# Mutating a nanobody against a flavodoxin-like protein

The target was a flavodoxin-like domain-containing protein from a Bacillota bacterium.

Target sequence: MRVLIMHSSEGKTTDLAQALQRSFEKEGSRTDLVSASASGSTPVSSAPYDLVCLVSSFSGLFKPKVPVEIDSILKRCTRLEGKKGAAFVPAKMGSTKALKVLMGLMEKQGVIVDYFSTLGSEADTQTAAKRLARSAR

Starting nanobody, numbered sequentially rather than by an antibody scheme: DVQLVESGGGLVQPGGSLRLSCAASESIFSKVDMAWYRQGPGEQRELVAVIFPDGDLFYADSVKGRFTISRDNAKNMVYLLMSNLRPEDTAVYYCNREGGEPWGQGTQVTVSS

Every structure and effect on binding here came from a prediction model, so each is a plausible guess and not a measurement.

1. The first design changed the nanobody's CDR2, D to N at position 54 and F to W at position 58, and gave a predicted loss. D54 had rested against target T96, and F58 against target K100 and M103. The variant could not be placed reliably, so neither mutation could be singled out, and the starting nanobody remained the working design.

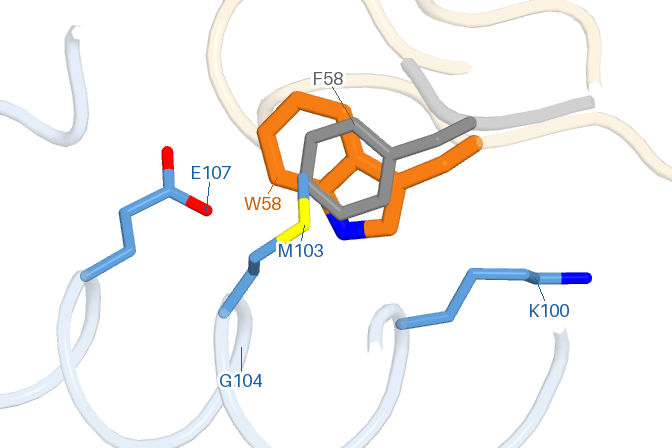
F to W at position 58, with the old side chain gray, the new one orange, and target K100, M103, G104 and E107 blue. Throughout, dashed lines are the polar contacts of just the one model drawn; only those that persist from model to model count as bonds in the text.

2. Mutating D to S at position 54 and F to E at position 58 also brought a predicted loss. No trustworthy complex emerged, but a carboxylate would plausibly be a poor substitute for a ring lying against target M103.

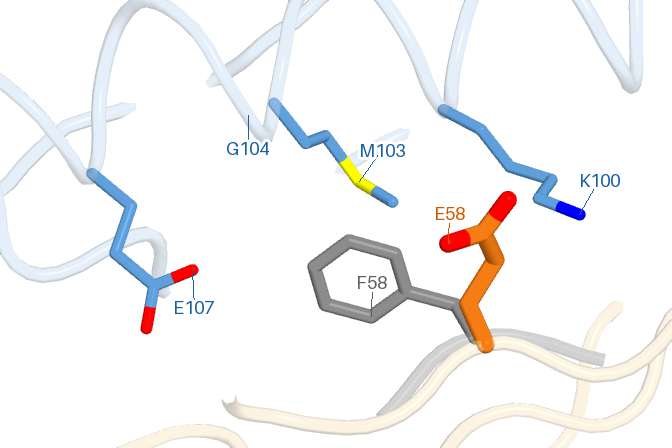
F to E at position 58, overlaid on the earlier pose, near target K100, M103 and E107.

3. D to E at position 56 and E to Q at position 98 produced a predicted gain, and this became the working design. The longer E56 kept the salt bridges to target K97 and K100, and now lay against T96 and K97 instead of K100. In CDR3, Q98 preserved the main-chain hydrogen bond with target F116 and the contact with Y115, while trading a salt bridge to R131 for a hydrogen bond to S117. Either the extra reach or the new polar partner could have helped.

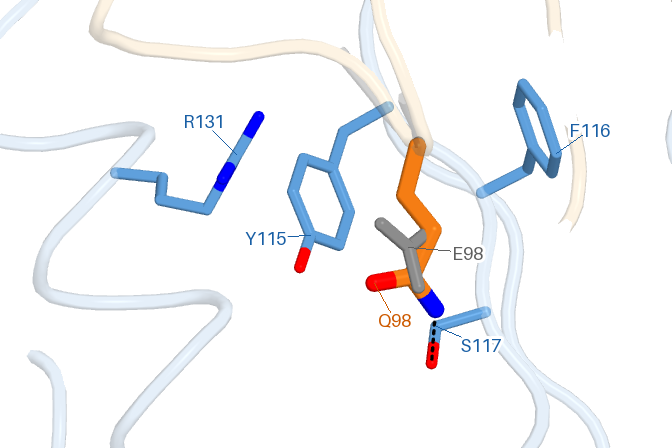
E to Q at position 98, beside target Y115, F116, S117 and R131.

4. With G to F at position 100 and E to Q at position 101, the result was a large predicted loss. Binder G100 had only grazed the target, while E101 had bonded to target R131 through its backbone and leaned on R134 and S135. The new binding mode was uncertain; crowding by the ring or removal of an acid near two arginines may have been responsible.

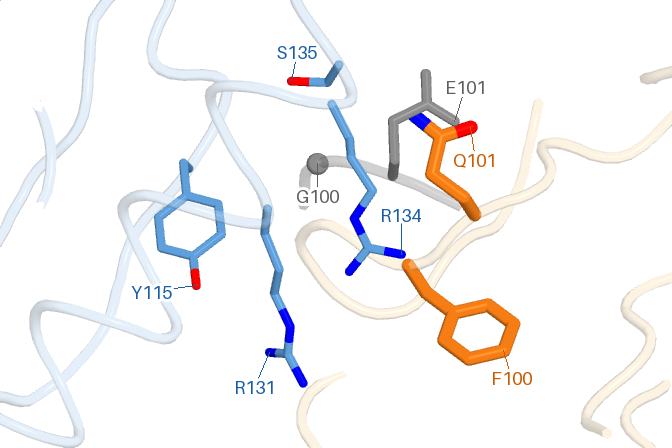
G to F at position 100 and E to Q at position 101, with target Y115, R131, R134 and S135.

5. Pairing F to W at position 58 with Q to D at position 98 led to a large predicted loss. F58 had touched target M103, and Q98 had run along the target strand from Y115 to S117. There was no dependable placement to inspect, though a short, charged side chain may have been costly to bury against that strand.

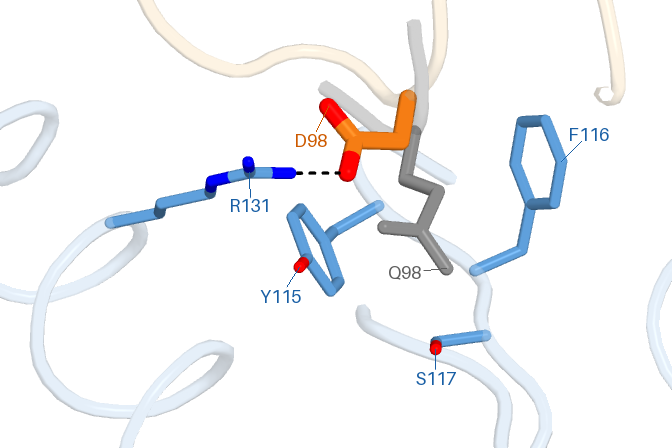
Q to D at position 98, near target Y115, F116, S117 and R131.

6. Q to N at position 98 and P to Q at position 102 came out as a predicted loss. N98 contacted target Y115 and F116 and bonded to the F116 backbone, but lacked Q98's main-chain pairing and its bond to S117. P102 had brushed target R131, whereas Q102 found no lasting partner. Elsewhere, binder D54 gained a hydrogen bond to target T96, and E101 a salt bridge to R134. However, binder A35 came away from F116 and Y37 lost its hold on D114, which perhaps outweighed those additions.

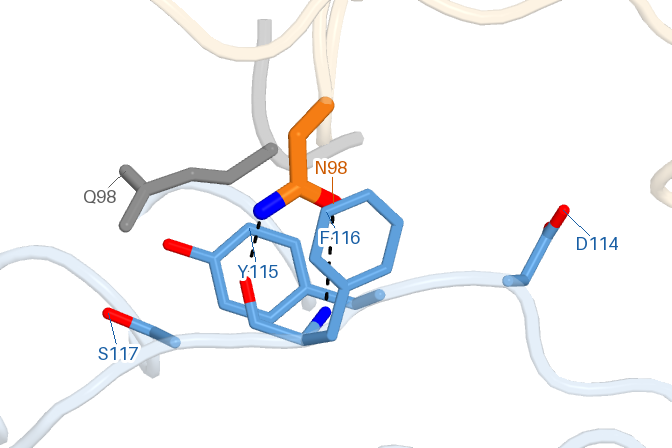
Q to N at position 98, along target D114, Y115, F116 and S117.

7. Changing N to Y at position 96 and G to K at position 99 caused a large predicted loss. Binder N96 and the backbone of G99 had both hydrogen-bonded to target R131. The complex was no longer well defined, and I suspected the added bulk or the positive charge near that arginine.

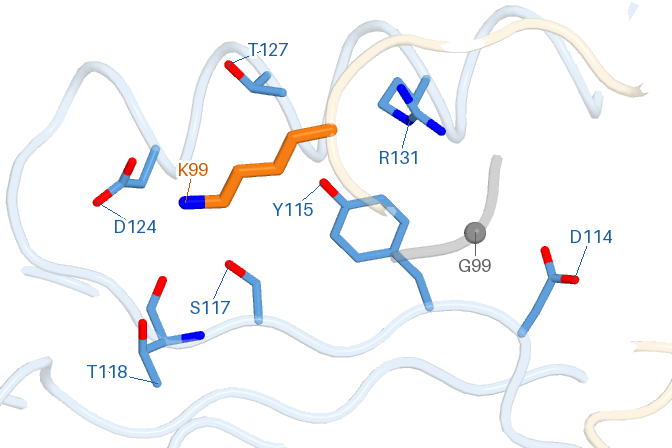
G to K at position 99, superimposed on the earlier pose, among target residues including D114, Y115, D124 and R131.

8. D to T at position 54, together with P to L at position 102, gave another large predicted loss. D54 had sat against target T96, and P102 had only skimmed R131. With no credible new arrangement, those modest contacts did not explain the size of the effect.

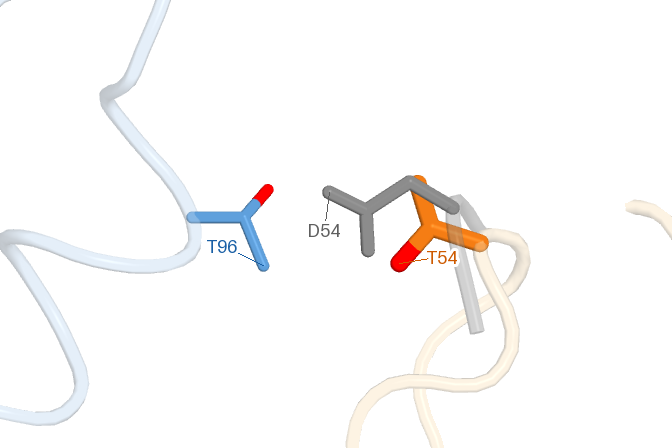
D to T at position 54, next to target T96.

9. The next design carried D to N at position 33 and G to W at position 99, and suffered a large predicted loss. D33, in CDR1, had contacted target F116, and the G99 backbone had bonded to R131. Tryptophan may have been too big for the space, although the variant's position was too uncertain to tell.

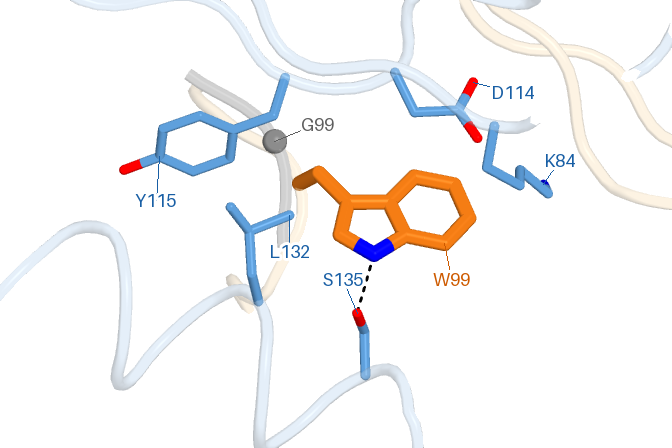
G to W at position 99, with target K84, D114, Y115, L132 and S135.

10. Three CDR3 mutations, Q to N at position 98, G to L at position 99 and G to D at position 100, delivered a large predicted gain and entered the working design. N98 lay against target Y115 and F116, bonded to the F116 backbone, and used its own backbone to bond to R131. Where glycine had offered a backbone bond to R131, binder L99 nestled against target D114, Y115 and L132. D100 turned a glancing contact into a salt bridge with R131.

    The surroundings adjusted too. Target R131 lost hydrogen bonds to binder N96 and the E101 backbone but gained one to the R97 backbone, while binder Q44 met target K84 and A35 left F116. Since N98 had also appeared in design 6, the leucine's hydrophobic contact and the new charge pair seemed the likelier contributors, though neither was tested alone.

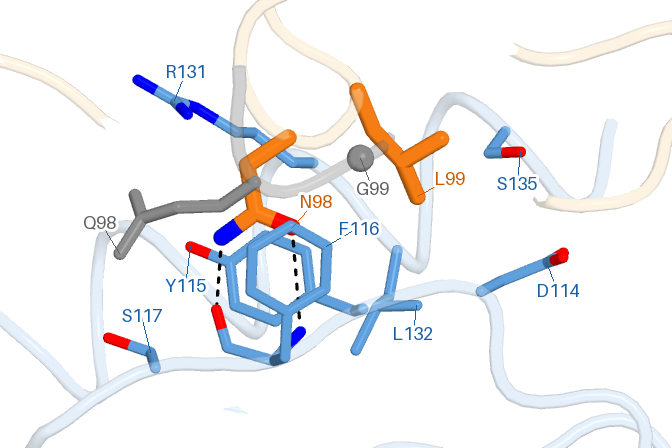
Q to N at position 98 and G to L at position 99, facing target residues including D114, Y115, F116, R131 and L132.

11. V to I at position 50 and F to W at position 58 yielded a predicted gain, and both were kept. I50 held on to target F116 and also reached M103, while W58 covered K100 as well as M103. Binder D54 gained a hydrogen bond to target T96, and D61 lost its contact with E107. The larger side chains probably filled this hydrophobic patch better, suggesting that the losses in designs 1 and 5 arose from the tryptophan's companion mutations or its setting.

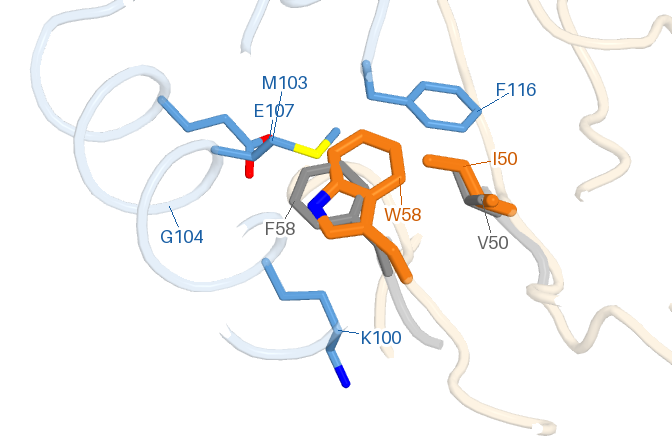
V to I at position 50 and F to W at position 58, with target K100, M103, E107 and F116.

12. P to A at position 53 and L to T at position 57 added a further predicted gain and were carried forward. Position 53 had no persistent target contact before or after, and T57 made the same backbone hydrogen bond to target K100 as L57. The direct contacts thus offered no explanation. Binder F52 gained contact with K100 and D61 with E107, so the loop may have settled differently.

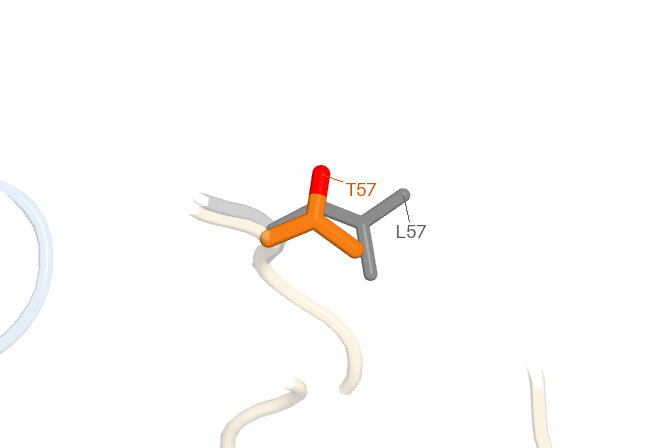
L to T at position 57, with no target residue near enough to be drawn.

13. Mutating T to Q at position 57 and N to D at position 98 resulted in a large predicted loss. The T57 bond to target K100 had used the backbone, which glutamine could in principle also supply, whereas N98 had been tucked against Y115 and F116. No reliable complex was obtained, but as in design 5, a charge against that strand was a reasonable suspect.

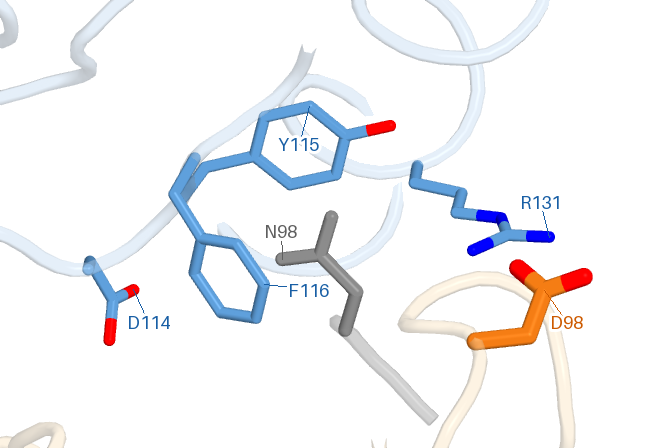
N to D at position 98, placed on the earlier pose, beside target D114, Y115, F116 and R131.

14. E to D at position 56, N to Q at position 98 and L to G at position 99 together gave a large predicted loss. Each residue had served in an earlier working design, yet here the nanobody found no convincing placement. Glycine removed the side chain that had met target D114, Y115 and L132, and aspartate shortened the reach toward K97 and K100. The older residues apparently did not suit their altered surroundings.

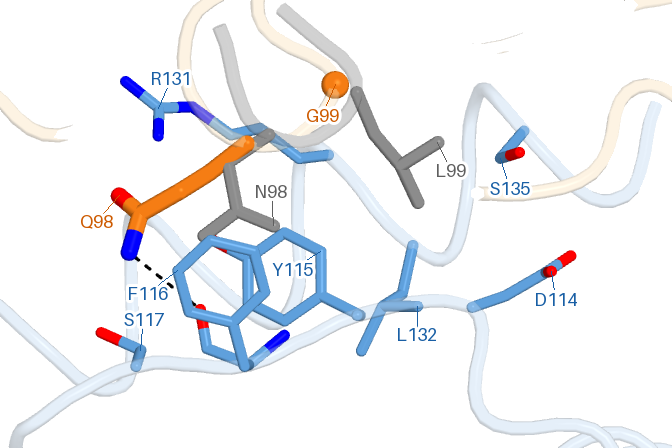
N to Q at position 98 and L to G at position 99, near target Y115, F116, R131 and L132.

15. For D to V at position 54, W to D at position 58 and N to V at position 98, the outcome was a large predicted loss. The old residues had engaged target T96, the K100 and M103 patch, and the Y115 and F116 strand, respectively. The new geometry was unresolved, but valine side chains cannot hydrogen-bond, and aspartate offers little of tryptophan's nonpolar surface.

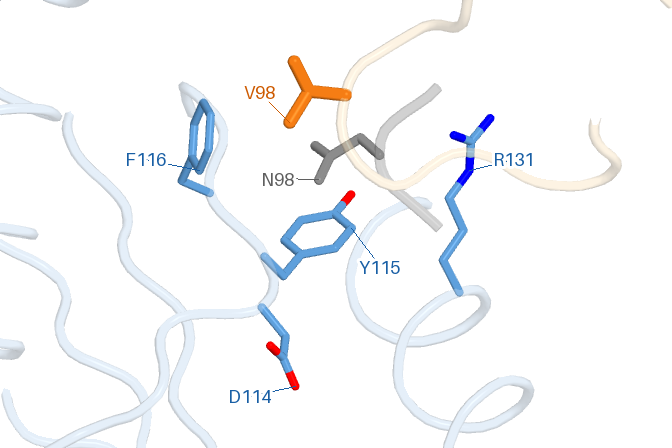
N to V at position 98, with target D114, Y115, F116 and R131.

16. Y to K at position 59, N to F at position 98 and L to H at position 99 likewise gave a large predicted loss. Y59 had been only marginally in contact with target E107, while binder N98 and L99 had both sat against Y115. Two rings may have fitted that space poorly, though no dependable structure was available to check.

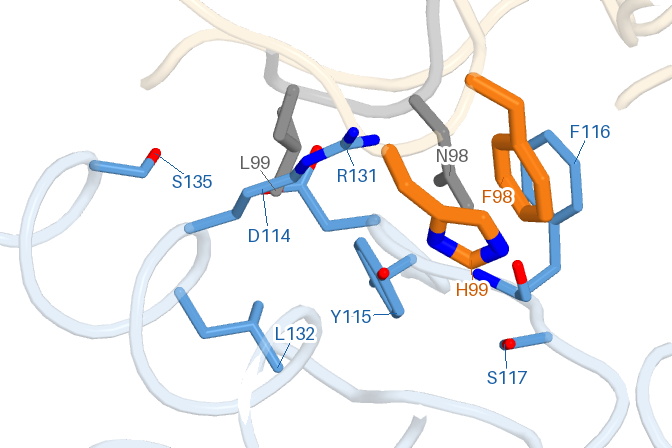
N to F at position 98 and L to H at position 99, overlaid on the earlier pose, near target Y115, F116, R131 and L132.

Design 12 was the best overall, a large predicted gain over the start with a confidently modelled interface. It carried I50, A53, E56, T57, W58, N98, L99 and D100.

Final sequence: DVQLVESGGGLVQPGGSLRLSCAASESIFSKVDMAWYRQGPGEQRELVAIIFADGETWYADSVKGRFTISRDNAKNMVYLLMSNLRPEDTAVYYCNRNLDEPWGQGTQVTVSS

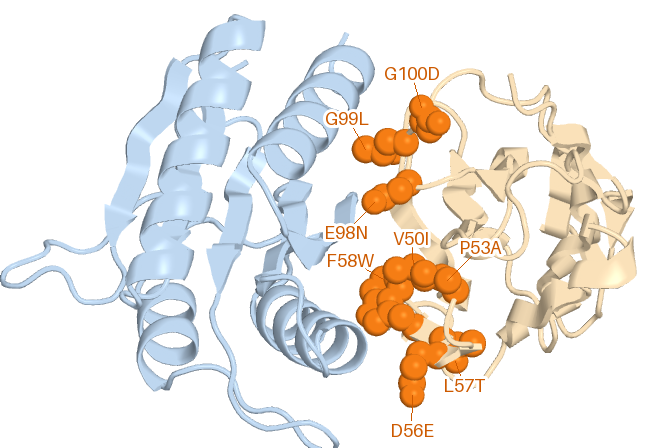
The final complex, with the target pale blue, the nanobody pale orange and the mutated side chains as orange spheres.

The predictions favored hydrophobic cover for target F116 and M103, supplied by binder L47, I50, F52 and W58, flanked by acids facing basic residues: binder E56 at target K97 and K100, D100 at R131, and E101 at R134. Along the target strand from D114 to F116, they favored binder Y37 and a neutral amide at position 98 as hydrogen-bond partners, with a medium-sized aliphatic side chain at 99. Binder D54 looked worth keeping beside target T96, since every design that replaced it lost ground. The choices to avoid were an acid at binder position 58, aspartate or a hydrophobic residue at 98, lysine or a ring at 99, and phenylalanine at 100, although each was tried only alongside other mutations.